# An antibody Fv against a DUF4351 protein, mutation by mutation

Let's begin with a leucine. It sits where a loop turns into a helix on our target, a DUF4351 domain-containing protein from Cyanophyceae, and both chains of our starting antibody Fv gather around it.

Here is the target: MRESVIYQDILQKGIAQGLAQGLAQGLAQGFAQGEKQGEVAVILRQLHRFCGPINLEIESRIQSLSKPQLEELSKALLDFTKLADLQQWLDSH

And here is the starting design: VH: QVQLVQSGAEVKKPGASVKVSCKASGYTFTDYSMHWVRQAPGQGLEWMGYINPEFGYTKYAQNFQDRVTMTRDTSISTAYMELSRLRSDDTAVYYCARFNNKIDGTYGLDYWGQGTTVTVSS VL: DIVMSQSPSSLSASVGDRVTITCKSSQSLFLEPRGKNYLAWYQQKPGKSPKLLIYWASSRESGVPDRFSGSGSGTDFTLTISSLQPEDFATYYCQQDDFGLTFGQGTKLEIK

Predicted starting complex, target first:
């Protein structure tokens, strides 16, 4: 009985840890996706300012970039003066 | 085949909200943006905004920015458009439409829902 | 903010006629990296959803009859129906997609 209670305690702690880890991963993914959406919105606004016309083809490509690629683009766009600069960057990434 | 099926007609009072659904089938829902376009009686087409279903990114037309919310549920391939603080000039048919932007194919709103009539009256 | 202007607002014509509808944008829709004009035309019959006819200014969508043709570049575009059929009486819209979408106000094509 006492040994069975100890075993059930260890098992419950393992289950609780697994649930807590799963919840933390789910929250981290949610925050990462929200942060990416905000980053995309800012970058698209800046690109429209620096490069002029931005169509849905280009917007879609930028939305598909990874967070590291978006951060690299946010630095590179400061040197863009035309749409061709952006397309050239997208083609190499 | 590609199909967009919208929820049924709605009658609302001024100040209320409406939420229209658009269920997609026959294609990979997350691969194409979903657009919302409305048409008041006897008037032209008015773009309201779009959602990227994969990431949930949205862009709204300026005159809807503070009243429209577009969402989706990827598990049931369904997009939603909610318009709040309704007024009588929001009476219109509301369409969902898929934007195809594939480089080697069609480029535009290639499939449309059947439309949802929303009537806002006192 | 791009403005799309269609002309005329309405048009009466007979079966068999050649019809032209024009669309002007406030800025160029030609994008050099692709070499394409990002302009589409839609047809809408009463009580029906719009239907895509033409994309990239001149490419016909699948199933669209060859009597429909699009032309133009930059800011000035034309939809031509070479020999009107009874099923072509509808409203026609042009559309651009720079930072969102803008439709022209429409051209209603009616039987004379």
């Amino acid at each position: 009985m006492r040994e069975s209670v100890i075993y059930q305690d260890i098992l419950q702690k393992g289950i609780a840890q697994g649930l807590a880890q799963g919840l933390a991963q789910g929250l981290a993914q949610g925050f990462a996706q929200g942060e990416k959406q905000g980053e995309v919105a800012v970058i698209l606004r800046q690109l429209h300012r620096f490069c002029g016309p931005i169509n849905l083809e280009i917007e879609s490509r930028i939305q598909s970039l990874s967070k590291p690629q978006l951060e690299e683009l946010s630095k590179a766009l400061l040197d863009f003066t035309k749409l061709a600069d952006l397309q050239q960057w997208l083609d190499s990434h | 085949q590609v199909q967009l099926v919208q929820s049924g007609a709605e009658v609302k009072k001024p100040g209320a909200s409406v939420k229209v659904s658009c269920k997609a089938s026959g294609y990979t829902f997350t691969d194409y943006s979903m657009h919302w376009v409305r048409q008041a009686p006897g008037q032209g087409l008015e773009w309201m905004g779009y959602i990227n279903p994969e990431f949930g990114y949205t862009k709204y037309a300026q005159n809807f920015q503070d009243r429209v919310t577009m969402t989706r549920d990827t598990s049931i391939s369904t997009a939603y458009m909610e318009l709040s603080r309704l007024r009588s000039d929001d009476t219109a048919v509301y369409y969902c439409a898929r934007f195809n932007n594939k480089i080697d194919g069609t480029y535009g709103l290639d499939y449309w829902g059947q439309g949802t009539t929303v009537t806002v009256s006192s | 903010d791009i403005v799309m202007s269609q002309s005329p607002s309405s048009l009466s014509a007979s079966v068999g006629d050649r019809v032209t509808i024009t669309c002007k944008s406030s800025q160029s829709l030609f994008l050099e990296p692709r070499g394409k004009n990002y302009l589409a035309w839609y047809q809408q019959k009463p009580g029906k959803s719009p239907k895509l006819l033409i994309y990239w200014a001149s490419s016909r969508e699948s199933g669209v009859p060859d009597r429909f043709s699009g032309s133009g570049s930059g800011t000035d575009f034309t939809l031509t129906i070479s020999s009107l059929q009874p099923e072509d009486f509808a409203t026609y819209y042009c559309q651009q997609d720079d930072f969102g979408l803008t439709f022209g106000q429409g051209t209603k094509l009616e039987i004379k």

Nothing here has been measured: structures and binding outcomes alike are computational predictions. Numbering runs sequentially along each chain, which makes our leucine Leu56. Antibody residues are labelled heavy or light, and all others belong to the target. Each trial mutates the best design so far, the incumbent.

## Light Pro33 to leucine, light Asp98 to tyrosine

We start with leucine in place of light Pro33, which rests against Leu83 and Gln87 from CDR-L1, and tyrosine in place of light Asp98, which touches Pro53 and hydrogen-bonds to the Ile54 backbone from CDR-L3. Predicted binding is better than the starting design's, so we keep both.

The leucine also reaches Ala84, while the tyrosine only grazes Asn55. Heavy Phe55 gains packing, though the heavy chain loses some on Leu56. Added nonpolar contact may help, but we can't credit either mutation alone.

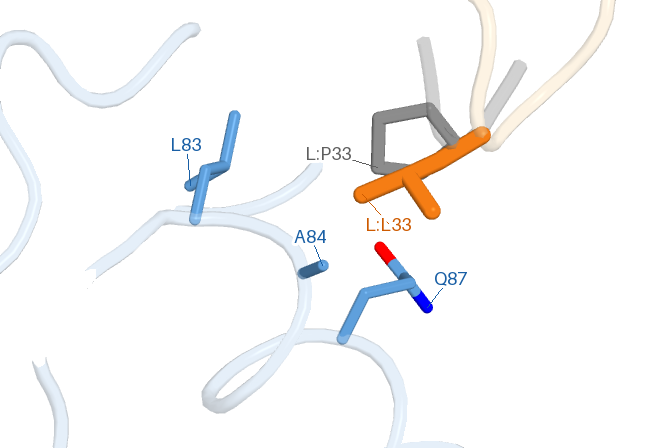
Leucine in place of light Pro33 beside Leu83, Ala84 and Gln87, with the old side chain gray, the new orange and target residues blue. In every panel, a dashed line is a polar contact in that particular model; only those that persist from model to model count as bonds in the text.

## Heavy Phe55 to tyrosine

Now consider tyrosine in place of heavy Phe55. This CDR-H2 residue lies against Gln33, Lys36, Gln37, Val40 and Gln63, and its backbone hydrogen-bonds to Gln37. What happens to predicted binding? It drops sharply.

No reliable bound structure emerges. We've added only a hydroxyl, so perhaps this spot tolerates polar groups poorly.

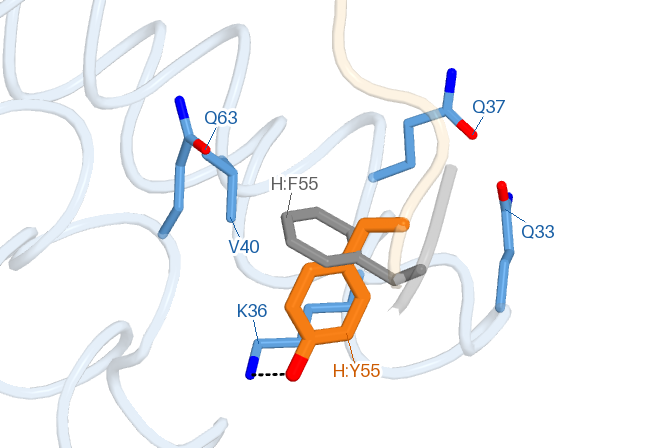
Tyrosine in place of heavy Phe55, with Gln33, Lys36, Gln37, Val40 and Gln63.

## Heavy Tyr107 to alanine

In CDR-H3, we try alanine in place of heavy Tyr107, which leans on Glu57. This sequence is predicted to bind far more loosely. Its placement is uncertain, but a methyl group probably can't cover the glutamate as a ring does.

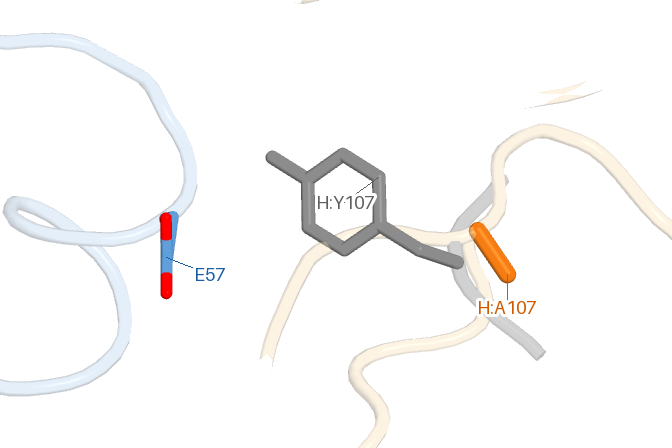
Alanine in place of heavy Tyr107, with Glu57.

## Heavy Asn101 to glycine, heavy Tyr107 to methionine

Staying in that loop, we put glycine in place of heavy Asn101, which hydrogen-bonds to Ser60, and methionine in place of heavy Tyr107, over Glu57. Against the incumbent, the variant's computed binding is judged much worse.

We have no dependable structure to inspect. A lost hydrogen bond, a floppier loop or the missing ring could each contribute.

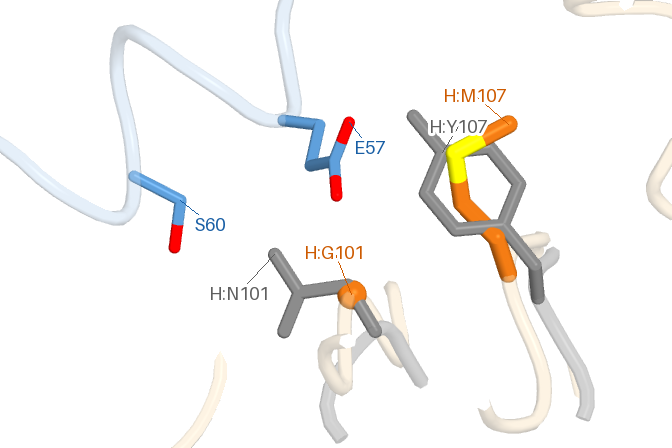
Glycine in place of heavy Asn101 and methionine in place of heavy Tyr107, with Glu57 and Ser60.

## Heavy Glu54 to isoleucine, light Tyr38 to glutamine

Next comes isoleucine in place of heavy Glu54, whose backbone hydrogen-bonds to Gln33 from CDR-H2. With it goes glutamine in place of light Tyr38, a CDR-L1 residue that covers Asn55 and Glu57 and hydrogen-bonds to the latter. Modelled binding is far worse than the incumbent's.

The complex is poorly defined. Glutamine may lack the ring's surface and reach, though the isoleucine could also be responsible.

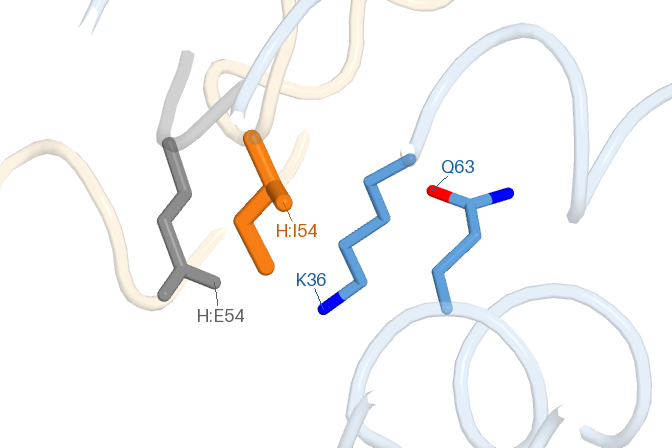
Isoleucine in place of heavy Glu54, overlaid on the earlier design's pose, with Lys36 and Gln63.

## Heavy Tyr50 to isoleucine, heavy Tyr57 to aspartate

Within CDR-H2, we put isoleucine in place of heavy Tyr50, which hydrogen-bonds to Glu59 and Gln63, and aspartate in place of heavy Tyr57, which lies on Val40, Ala41, Leu44 and Gln63. Predicted binding falls steeply.

The new contacts can't be assigned. Still, isoleucine's side chain cannot hydrogen-bond, and aspartate would bring charge to a largely hydrophobic patch, so both are plausible costs.

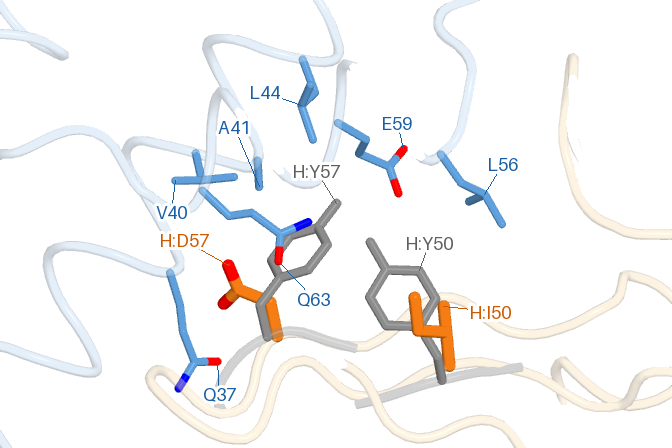
Isoleucine in place of heavy Tyr50 and aspartate in place of heavy Tyr57, overlaid on the earlier pose near Val40, Ala41, Leu44, Glu59 and Gln63.

## Heavy Tyr50 to lysine, light Tyr38 to threonine

What about lysine in place of heavy Tyr50, the partner of Glu59 and Gln63, with threonine in place of light Tyr38, the partner of Asn55 and Glu57? This sequence is expected to bind much more loosely.

No convincing pose appears. Lysine could in principle pair with Glu59, but any such attraction apparently doesn't repay the loss of both tyrosines.

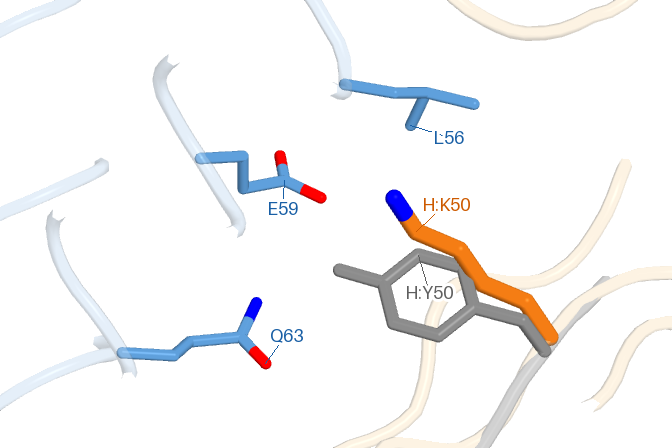
Lysine in place of heavy Tyr50, overlaid on the earlier pose, with Leu56, Glu59 and Gln63.

## Heavy Phe55 to tyrosine, light Tyr38 to glycine

This trial combines tyrosine in place of heavy Phe55, on the helix around Gln37, with glycine in place of light Tyr38, against Asn55 and Glu57. Set beside the incumbent, its predicted binding is far worse.

The pose is uncertain. The heavy mutation was already costly alone, so we learn little about the glycine.

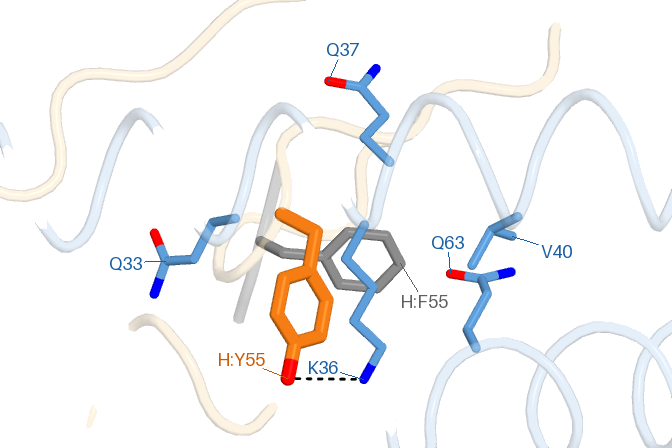
Tyrosine in place of heavy Phe55, among Gln33, Lys36, Gln37, Val40 and Gln63.

## Heavy Glu54 to aspartate, light Gly100 to asparagine

Now take aspartate in place of heavy Glu54, with its backbone bond to Gln33, and asparagine in place of light Gly100, which brushes Leu56 from CDR-L3. Predicted binding is better than the incumbent's, and both mutations carry forward.

The aspartate only skims Gln33, and the asparagine only skims Leu56. Heavy Tyr57 adds packing on Gln37, but the contacts don't really explain the gain.

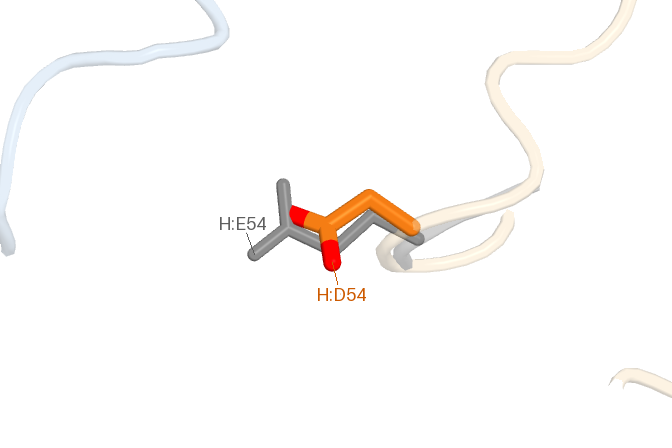
Aspartate in place of heavy Glu54, with no target residue near enough to draw.

## Heavy Phe55 to tyrosine, light Phe99 to asparagine

Here, tyrosine in place of heavy Phe55, on the helix from Gln33 to Val40, joins asparagine in place of light Phe99, which meets His48 and Pro53 from CDR-L3. Computed binding goes down a long way.

The tyrosine keeps most of the packing but loses Gln33 and the backbone bond to Gln37, which now bonds to the heavy Gly56 backbone. Heavy Arg72 loses its hydrogen bond to Gln33, and the asparagine scarcely reaches Pro53. Both sites probably contribute.

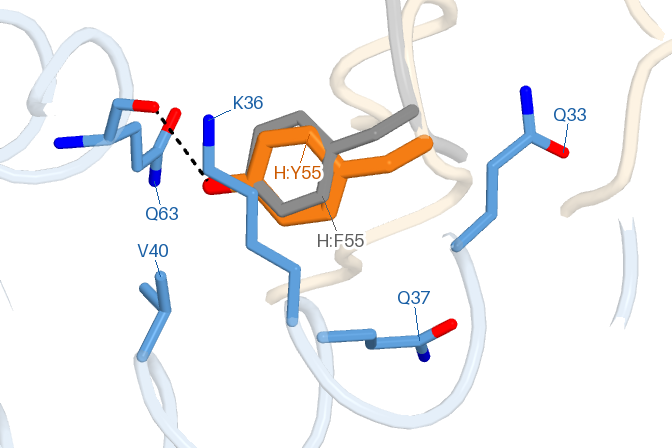
Tyrosine in place of heavy Phe55, beside Gln33, Lys36, Gln37, Val40 and Gln63.

## Light Arg34 to tyrosine

Back in CDR-L1, we put tyrosine in place of light Arg34, which forms a salt bridge with Glu57. This sequence is predicted to bind more tightly, and it becomes the incumbent.

The tyrosine settles against Glu57, Ile58 and Gln87, and hydrogen-bonds to Gln87. Light Leu33 regains its contact with Gln87, and notice that light Lys36 now supplies the salt bridge to Glu57. The likely advantage is that we add packing while the glutamate still has a positive partner.

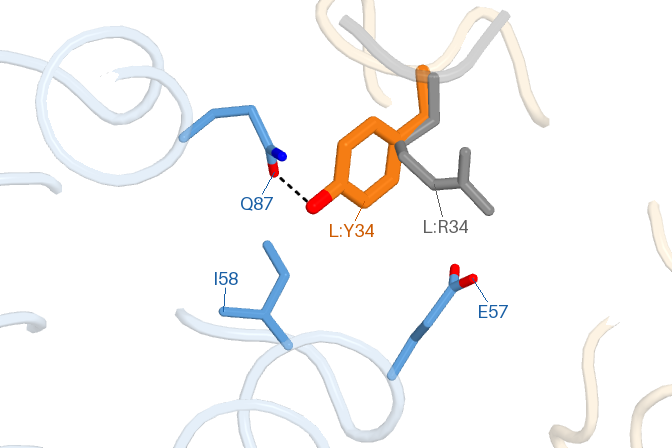
Tyrosine in place of light Arg34, with Glu57, Ile58 and Gln87.

## Heavy Tyr107 to glycine

With glycine in place of heavy Tyr107, we remove a side chain resting on Glu57. Compared with the incumbent, modelled binding is judged far worse.

The glycine makes no lasting contact, and heavy Lys59 loses its packing on Glu59. Heavy Asn101 gains packing on Ser60 and light Tyr38 a hydrogen bond to Asn55, but these apparently can't replace the ring.

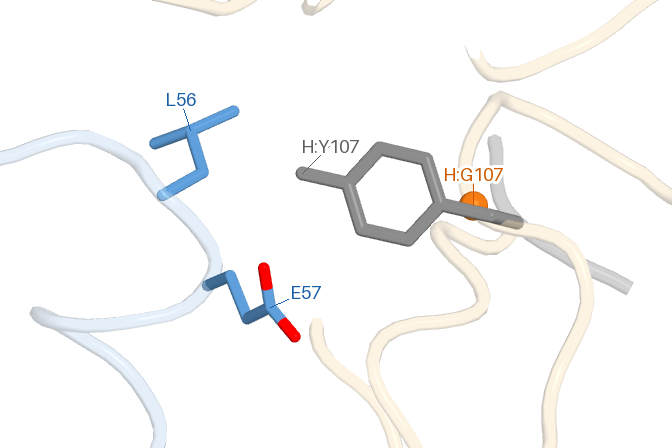
Glycine in place of heavy Tyr107, with Leu56 and Glu57.

## Heavy Phe55 to asparagine, heavy Lys59 to glutamine

In CDR-H2, we try asparagine in place of heavy Phe55, against Val40 and its neighbours, and glutamine in place of heavy Lys59, which lies along Glu59 and forms a salt bridge with it. Predicted binding is much worse than the incumbent's.

We get no trustworthy complex. Presumably the lost aromatic surface, the lost charge or both are to blame.

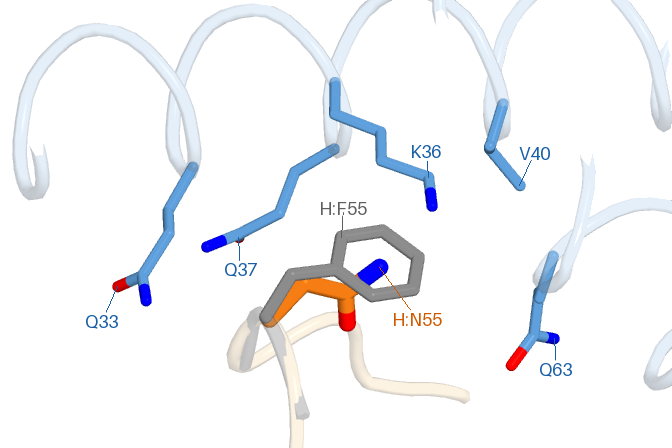
Asparagine in place of heavy Phe55, overlaid on the earlier pose, with Gln33, Lys36, Gln37, Val40 and Gln63.

## Heavy Tyr107 to alanine, in a new background

We return to alanine in place of heavy Tyr107, now that light Tyr34 shares the packing on Glu57. What happens to predicted binding is that it plunges.

The alanine has no stable hold on the target, and heavy Phe55 and heavy Arg72 both lose Gln33. The light-chain ring seems to be no substitute for this one.

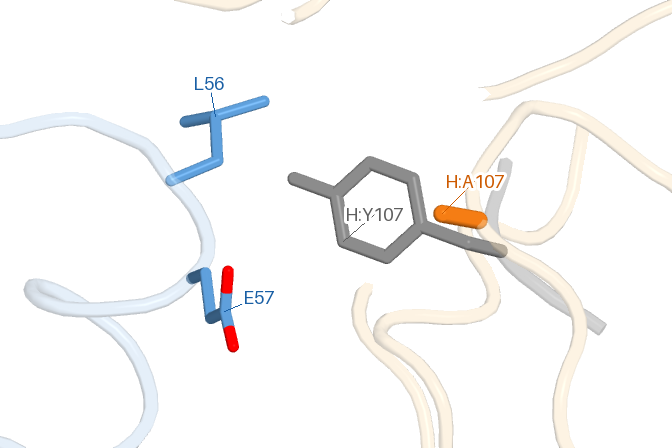
Alanine in place of heavy Tyr107, with Leu56 and Glu57.

## Heavy Tyr107 to asparagine, light Tyr38 to glycine

Now we put asparagine in place of heavy Tyr107 and glycine in place of light Tyr38. Both tyrosines touch Glu57, and the light one also touches Asn55. This sequence is predicted to bind far more loosely. Its pose is unresolved, plausibly because so much of the surface around Glu57 is gone.

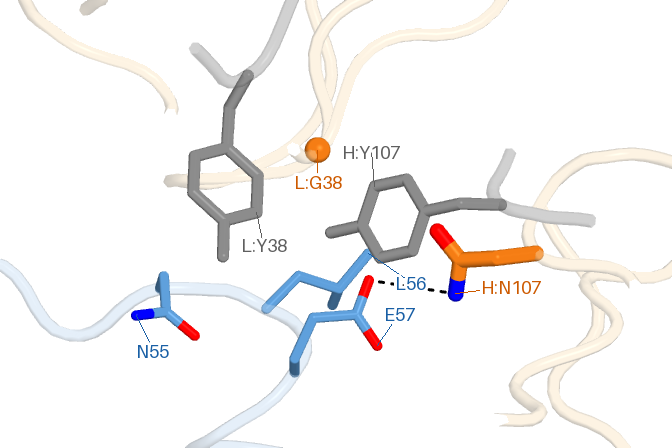
Asparagine in place of heavy Tyr107 and glycine in place of light Tyr38, with Asn55, Leu56 and Glu57.

## Heavy Phe55 to glutamine

Consider glutamine in place of heavy Phe55, which spans Gln33, Lys36, Gln37, Val40 and Gln63. Against the incumbent, computed binding is judged much worse.

The glutamine finds no consistent partner, and the antibody sits differently on the target. As with tyrosine, the suggestion is that this position needs a nonpolar ring.

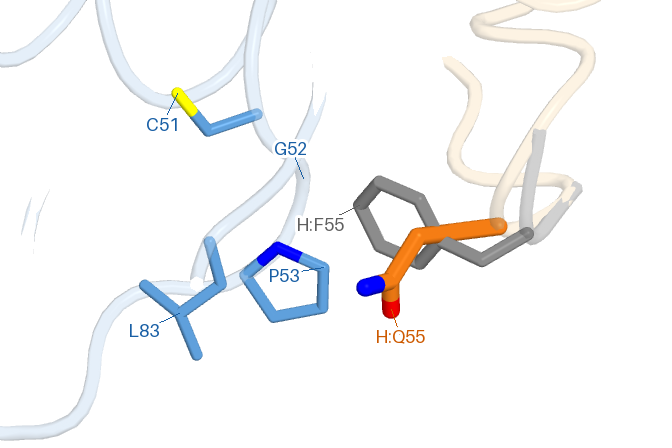
Glutamine in place of heavy Phe55, with the old binder overlaid on the new pose and Cys51, Gly52, Pro53 and Leu83 drawn.

## The design with light Leu33, Tyr34, Tyr98 and Asn100, and heavy Asp54

Our overall best is the incumbent from the light Arg34 trial: VH: QVQLVQSGAEVKKPGASVKVSCKASGYTFTDYSMHWVRQAPGQGLEWMGYINPDFGYTKYAQNFQDRVTMTRDTSISTAYMELSRLRSDDTAVYYCARFNNKIDGTYGLDYWGQGTTVTVSS VL: DIVMSQSPSSLSASVGDRVTITCKSSQSLFLELYGKNYLAWYQQKPGKSPKLLIYWASSRESGVPDRFSGSGSGTDFTLTISSLQPEDFATYYCQQDYFNLTFGQGTKLEIK

It carries these five mutations, has a confidently modelled interface, and is predicted to bind far better than the start.

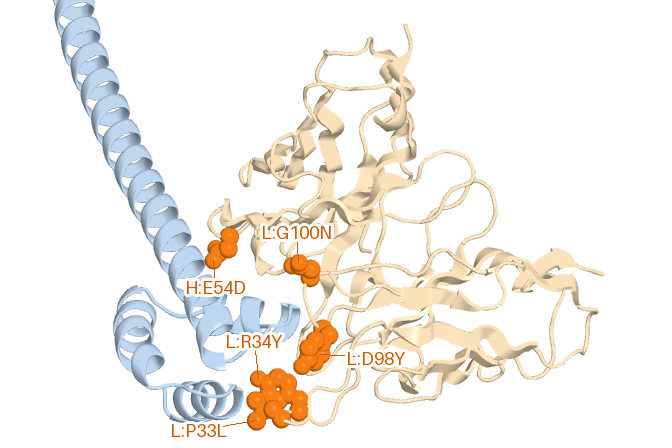
The whole final complex, with the target pale blue, the binder pale orange and side chains that differ from the start as orange spheres.

So what does this target want? The predictions favor aromatic side chains spread around Leu56, which is itself enclosed by heavy Tyr50, heavy Phe99, light Asp97 and light Leu101. Single mutations give the clearest evidence: phenylalanine at heavy 55 against the Gln37 helix, tyrosine at heavy 107 over Glu57, and tyrosine at light 34 reaching Ile58 and Gln87, with light Lys36 nearby to balance Glu57.

The paired mutations are less decisive. They favor keeping heavy Tyr50 and light Tyr38 for hydrogen bonds to the glutamates, heavy Tyr57 on the hydrophobic patch at Val40, light Phe99 on His48 and Pro53, and a positive heavy Lys59 opposite Glu59. They also support a nonpolar light Leu33 beside Leu83.

As for what to avoid, the predictions argue against polar replacements at heavy 55, even an added hydroxyl, against small residues at heavy 107, and against giving up the other interface rings in pairs.